Shaping a minibinder for a fungal DUF7053 protein

A tryptophan on an N-terminal loop marks this largely hydrophobic site on the target, a DUF7053 domain-containing protein from Strophariaceae. The binder has 66 residues and three helices. All structures and effects described here come from a computational model and, though plausible, have not been checked by experiment.

Target sequence: MWPFFLTREVTITKRLATSKEEVLAVLRPDTVLRTNPILTSVVPDVADDAAGPAGEARWYTIVEKVPLVGRLDTSTSFRCQWTDVADGVDMEVFAGAGTRLTTRLRVTPVDGGEVEYSDHVTFQGLFLLMPFIVSRAERSHGILRDIVAEKSMKSSDT

Starting binder: GEKEELEALKAFFKALAQRELRKLEKKEADGTAEDPEVNRMFQEFAKRFLDIIDNDDELFKRIFLN

In silico complex, binder last:
Amino acid sequence: MWPFFLTREVTITKRLATSKEEVLAVLRPDTVLRTNPILTSVVPDVADDAAGPAGEARWYTIVEKVPLVGRLDTSTSFRCQWTDVADGVDMEVFAGAGTRLTTRLRVTPVDGGEVEYSDHVTFQGLFLLMPFIVSRAERSHGILRDIVAEKSMKSSDT
Amino acid sequence: GEKEELEALKAFFKALAQRELRKLEKKEADGTAEDPEVNRMFQEFAKRFLDIIDNDDELFKRIFLN
């Protein structure tokens, strides 16, 4: 890795009043990526790589709105590999300027029929861009966590 | 228009890079850089990055826009 690339890690956890089964049912690209308002396009790609060992690996090209000064927005495009695993989802994001995000979403049952939803992200990117990369990812992942919470508990209410 | 949007985006990324360069320069001035040689190397990289933003629209677009 070039000396100008940094690595950062962030972990956020949230306790959800629902079951592991309900959360895993919600963790799908059509549920949590396509509903995220800052991701304006989520299009599956033709995958060149073999699927992951635990589940179907799926590749997406994603377009994200980036706010500019003066109320103008622009868009950036990146690729995301989505892999279902036993206790959650792994995502790998490949973005411009050599930016890479590795996300591990995990669901662990806890007392009282609740779960701990864990969102662990490793960031790799240019030192100049790291604060921006982290800030944007924290916003996007916050929205993802809110969608997961809302939809996994609404499912139990029907 | 398009030219105004490009210039706003360039200004935005320029401000980000300038902020990081100022942090490095402050550490050098204060004598608080953990490794002064590495700090200087990062400053030079940041200056090259800023030069791209100012002077090479095609490379800027390739790095940041698709």

Each mutant is made from the incumbent, the best design so far, and compared with it. Substitutions are always in the binder.

Q: What does Phe49Trp do in helix 2?

A: It is predicted to diminish binding. Phe49 rests against target Leu128, but the mutant cannot be placed reliably on the target. The larger indole may fit poorly here.

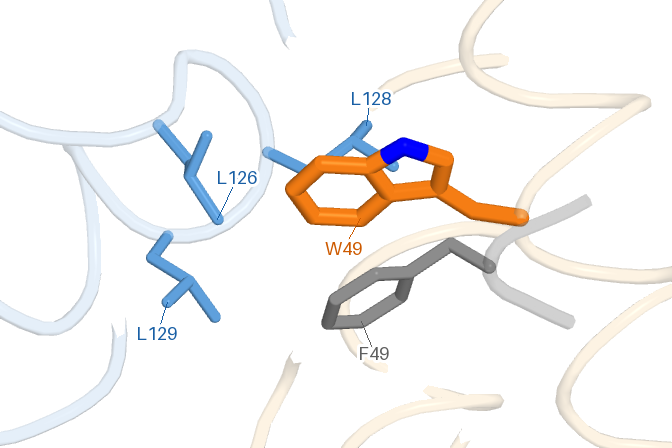
Phe49Trp near target Leu126, Leu128 and Leu129, with the old side chain gray, the new one orange and target residues blue. These views use one predicted model apiece and draw its polar contacts as dashes; some don't hold up in repeat predictions, and the text doesn't count them.

Q: How does Met41Leu + Phe42Arg fare in the same helix?

A: The pair is predicted to boost binding greatly and is carried forward. Met41 touches target Phe4, while Leu41 also reaches Pro3. Phe42 lies against target Pro3, Phe4 and Phe127; Arg42 keeps Phe127 and hydrogen-bonds to the Pro3 backbone. Binder Val38 also gains target Trp2 and Pro3. Arginine plausibly suits this spot because its long stem can cover a ring while its tip reaches a carbonyl, though either substitution could contribute.

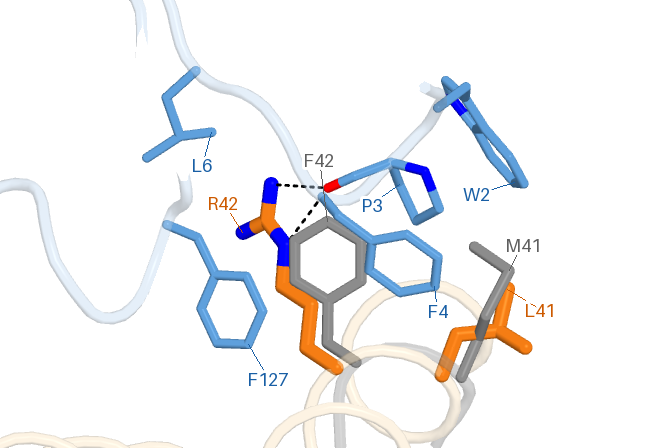
Met41Leu + Phe42Arg beside target Trp2, Pro3, Phe4 and Phe127.

Q: What about adding charges with Ala8Glu + Asn66Arg?

A: Binding is predicted to diminish. In helix 1, Ala8 contacts target Leu68 and Leu72, whereas Glu8 keeps only Leu72. The binder's last residue remains loosely engaged as arginine. A carboxylate beside leucines may be unfavorable, but the effects are not separated.

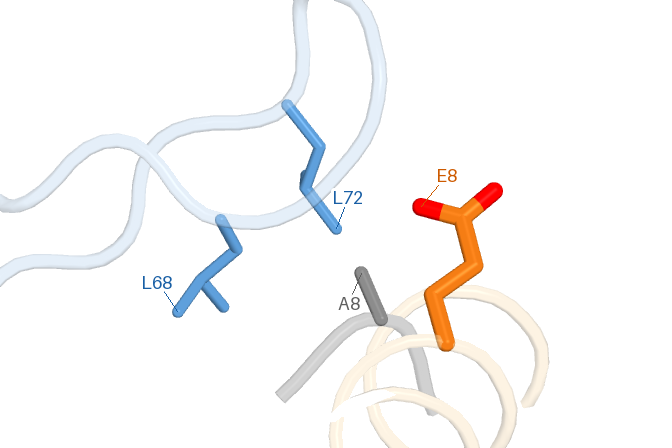
Ala8Glu with target Leu68 and Leu72.

Q: What happens with Phe12Leu in helix 1?

A: This substitution is predicted to boost binding, and the mutant becomes the incumbent. Both side chains meet target Leu68 and Phe132. Elsewhere, the backbone of binder Glu5 gains a hydrogen bond to target Thr74, and binder Glu20 replaces Leu24 against target Phe127. The smaller leucine may let the helix settle more comfortably.

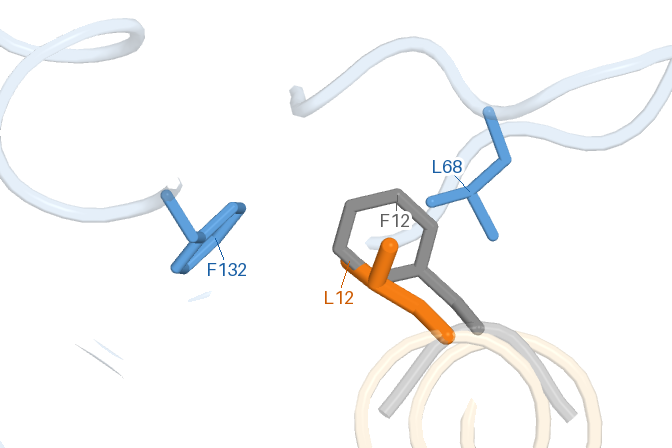
Phe12Leu with target Leu68 and Phe132.

Q: And Leu12Phe + Glu20Gln, both in helix 1?

A: Together they are predicted to diminish binding sharply. Phe12 keeps leucine's partners, but Gln20 holds only target Leu128, losing Phe127. The binder's Glu5 hydrogen bond disappears, and its Leu16 shifts from target Phe132 to Leu129. Undoing the previous substitution probably explains part of the drop, and Gln20 may add to it.

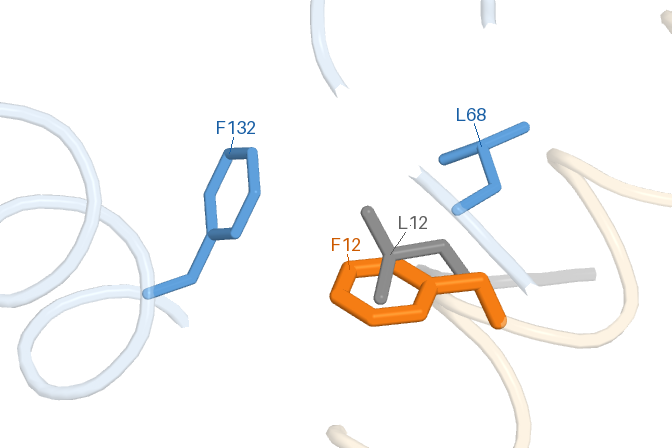
Leu12Phe with target Leu68 and Phe132.

Q: What comes of Leu12Arg + Leu16Phe + Leu41Phe?

A: Predicted binding is greatly diminished. In the incumbent, Leu12 and Leu16 share target Phe132, and Leu41 covers target Pro3 and Phe4. The mutant has no dependable bound arrangement, so misplaced charge or excess bulk can only be suspected.

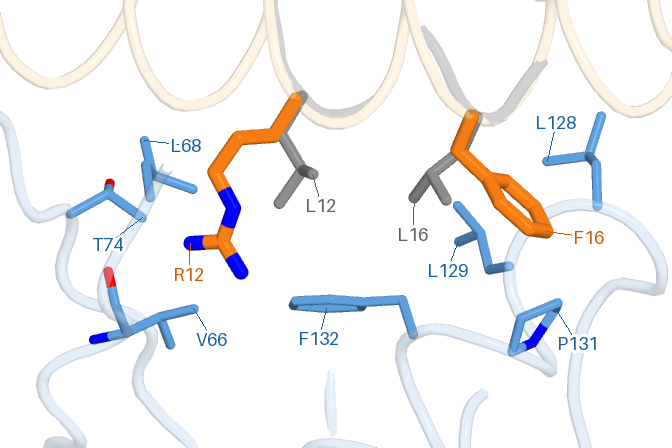
Leu12Arg + Leu16Phe, laid onto the earlier design's pose, near target Leu68, Leu129 and Phe132.

Q: How does Leu9Ser + Ala11Leu + Asn66Val compare?

A: It is predicted to boost binding, and all three substitutions are kept. Ser9 gives up leucine's packing against target Thr74 and Thr76, while Leu11 brushes target Leu68. At the binder's tail, valine settles against target Ser77 and Ala95, which asparagine only grazes. Binder Leu12 gains target Val66 and Thr74, and binder Leu16 gains target Leu129. Closer nonpolar packing may be responsible, though no single substitution can be credited.

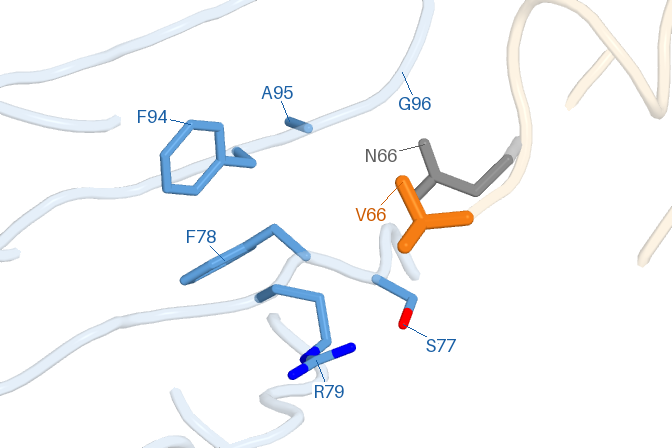
Asn66Val near target Ser77, Phe94, Ala95 and Gly96.

Q: What does removing a charge with Glu5Gln do?

A: Predicted binding is essentially unchanged, so the incumbent stays. Early in helix 1, a faint contact with target Thr74 becomes a hydrogen bond from the Gln5 backbone, while binder Leu12 loses target Val66. These changes may offset each other.

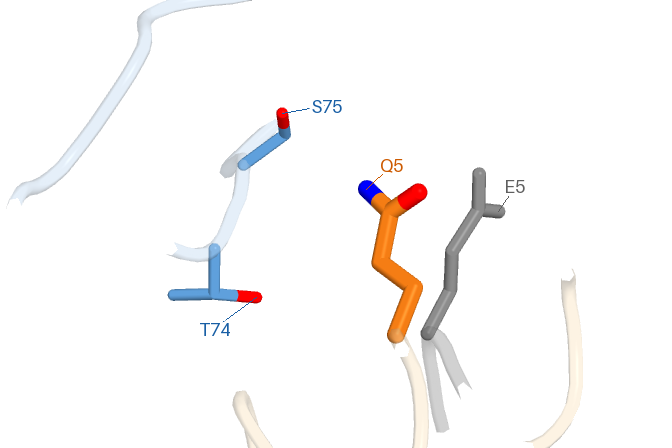
Glu5Gln with target Thr74 and Ser75.

Q: What is the effect of Phe13Leu + Phe45Tyr?

A: The pair is predicted to diminish binding. Phe13 in helix 1 leans on target Leu129, which Leu13 hardly reaches. In helix 2, Tyr45 retains phenylalanine's contacts with target Phe4, Leu126, Phe127 and Leu128. The cost could come from lost packing, a hydroxyl in oily surroundings, or both.

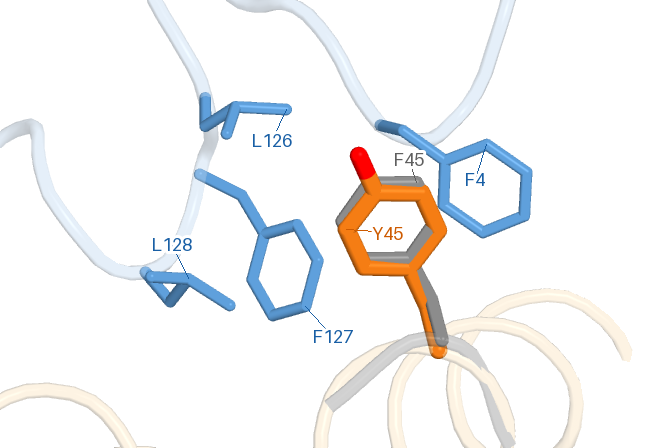
Phe45Tyr among target Phe4, Leu126, Phe127 and Leu128.

Q: Where does Leu41Phe + Phe49Tyr + Phe64Tyr lead?

A: It leads to diminished predicted binding. Leu41 spans target Trp2, Pro3 and Phe4, but Phe41 meets only Phe4. The tyrosines keep the existing contacts, from position 49 to target Leu128 and from position 64 in helix 3 to target Ala97. A flat ring may follow the target's loop less well than leucine, although the new hydroxyls could also matter.

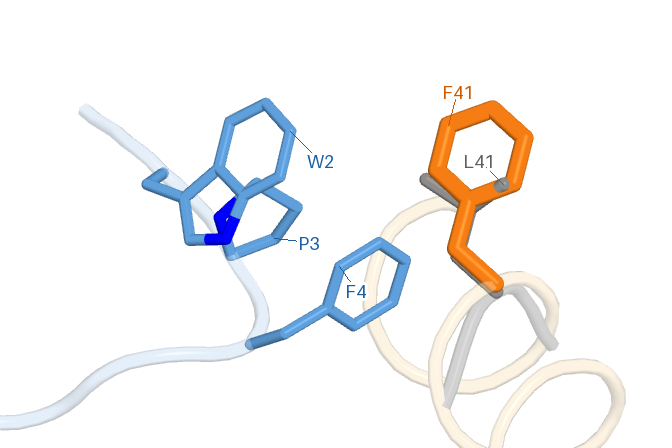
Leu41Phe beside target Trp2, Pro3 and Phe4.

Q: How does Leu11Phe fare in helix 1?

A: Binding is predicted to stay about level, and the substitution is not kept. The ring makes fuller contact with target Leu68 than leucine does, so extra contact alone need not bring a gain.

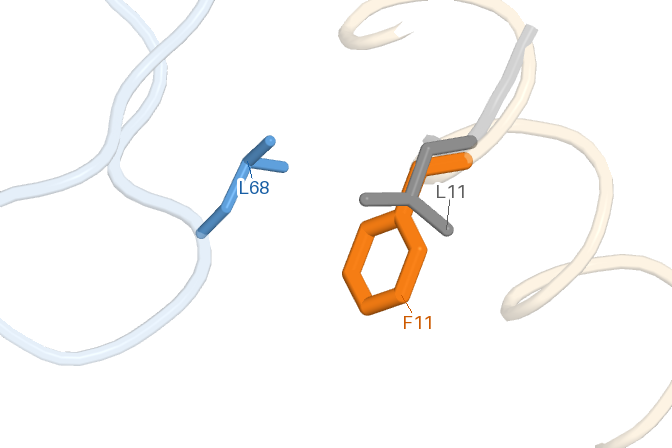
Leu11Phe with target Leu68.

Q: What about Leu11Ala + Leu16Ala + Arg42Lys?

A: This mutant is predicted to diminish binding severely. Ala11 contacts target Leu68, but Ala16 loses target Leu129, keeping only Phe132. Lys42 lies along target Pro3, Phe4 and Phe127 without arginine's hydrogen bond, and binder Val38 and Leu41 lose target Trp2. Positive charge alone may be insufficient at position 42, though shortening Leu16 could also be costly.

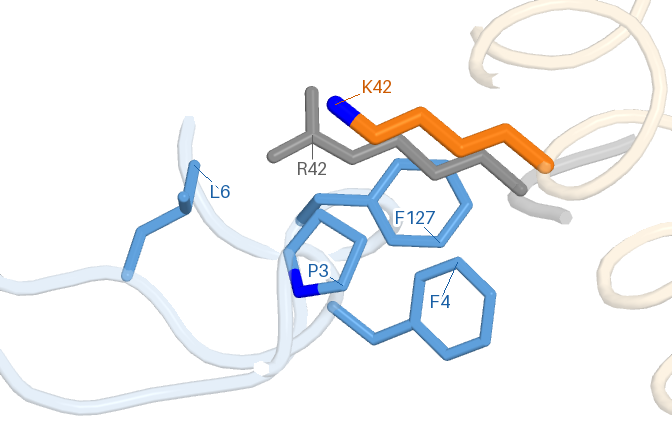
Arg42Lys near target Pro3, Phe4 and Phe127.

Q: What does Arg42Ala do by itself?

A: It is predicted to diminish binding greatly. Ala42 touches target Phe4 and Phe127, but its methyl group cannot hydrogen-bond to Pro3, and binder Val38 and Leu41 again lose target Trp2. This isolates the importance of Arg42 and suggests that its hydrogen bond holds the target's loop against helix 2.

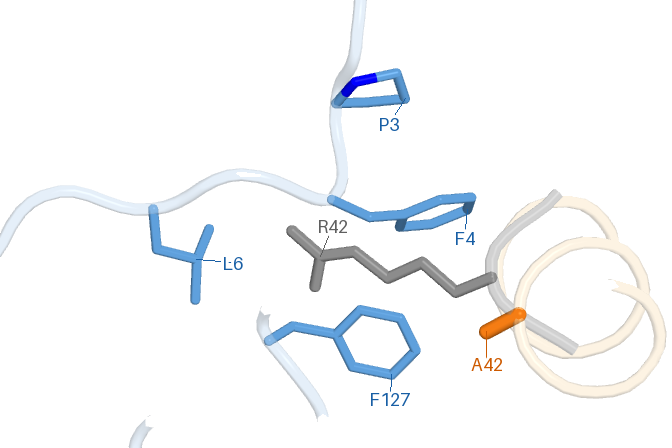
Arg42Ala near target Pro3, Phe4 and Phe127.

Q: And Ser9Thr in helix 1?

A: No appreciable change in binding is predicted, so serine stays. Ser9 skims target Thr74 and Ser75, while Thr9 hydrogen-bonds to Thr74. The new bond may simply replace one with water.

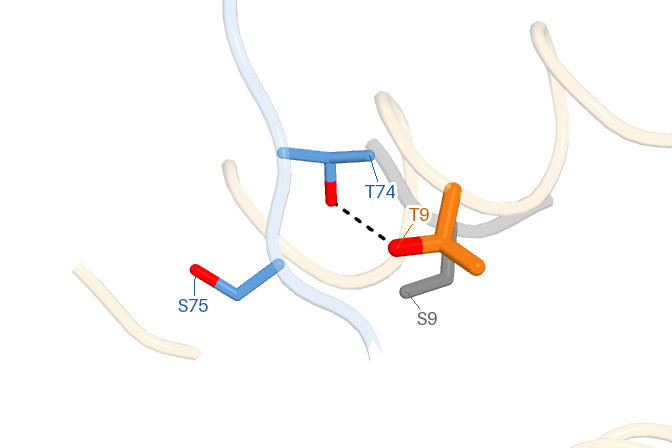
Ser9Thr with target Thr74 and Ser75.

Q: What follows from Leu16Arg + Phe49Trp?

A: Binding is predicted to diminish steeply. Arg16 keeps target Phe132 but loses Leu129. Trp49 spreads beyond target Leu128 to Leu126 and Ala97, while binder Phe64 loses its contact with that alanine. Charge probably suits the hydrophobic patch poorly, and tryptophan, already unfavorable alone in the starting design, may displace Phe64.

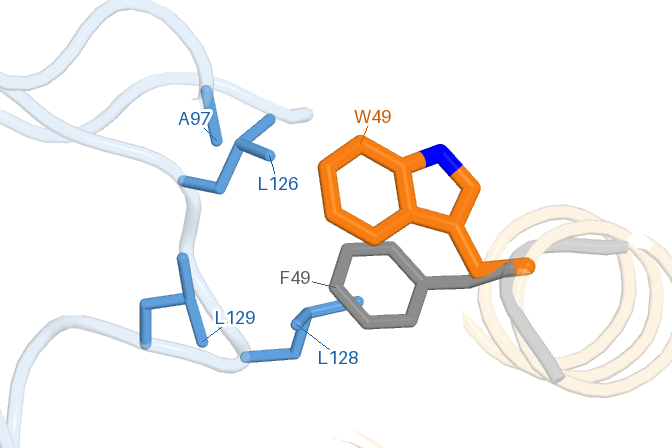
Phe49Trp near target Ala97, Leu126, Leu128 and Leu129.

Q: How does Leu11Arg + Leu16Met + Glu20Asp compare?

A: These helix 1 substitutions are predicted to diminish binding greatly. Arg11 loses the light touch on target Leu68, Met16 keeps leucine's partners, and Asp20 retains target Leu128 but loses Phe127. Binder Leu12 also loses target Val66 and Thr74. Aspartate may be too short, but its share of the loss is uncertain.

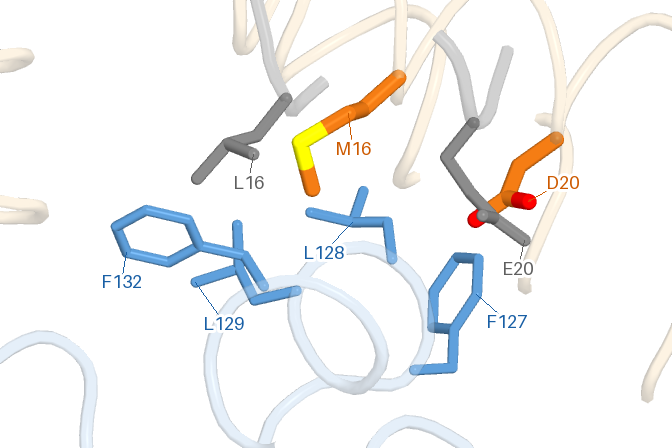
Leu16Met + Glu20Asp with target Phe127, Leu128, Leu129 and Phe132.

The best design overall carries Leu9Ser + Ala11Leu + Phe12Leu + Met41Leu + Phe42Arg + Asn66Val. Together these are predicted to boost binding greatly over the start, with a confidently modelled interface.

Final binder: GEKEELEASKLLFKALAQRELRKLEKKEADGTAEDPEVNRLRQEFAKRFLDIIDNDDELFKRIFLV

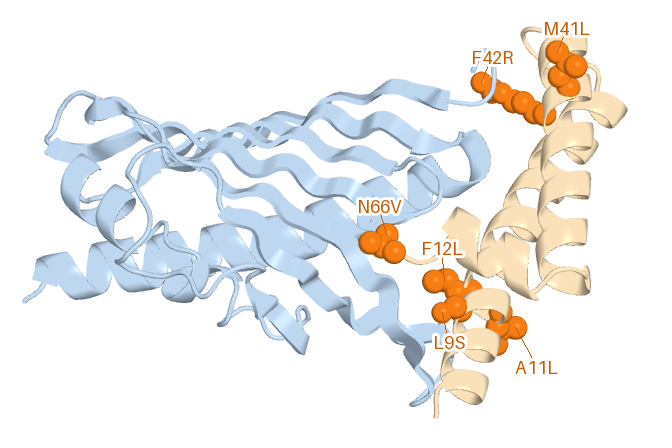
The final complex, with the target pale blue, the binder pale orange and side chains that differ from the start as orange spheres.

The predictions favor a hydrophobic binder face with a well-placed polar anchor: arginine at position 42, bonded to the backbone of target Pro3, while binder Val38 and Leu41 cover the same loop. In helix 1, they favor leucines at 12 and 16 against target Phe132, phenylalanine at 13 against target Leu129, and glutamate at 20 along target Phe127 and Leu128. Binder Phe45 and Phe49 meet target Leu128, binder Ile63 and Phe64 meet target Ala97, and a terminal valine covers target Ser77 and Ala95.

Single substitutions support the choices at binder positions 12, 42 and 49; the others rest on combined mutants or contacts alone. Positions 5, 9 and 11 tolerate conservative changes. The predictions argue against shortening Arg42, putting charges against the hydrophobic patches, and enlarging the side chains at binder positions 12, 41 and 49.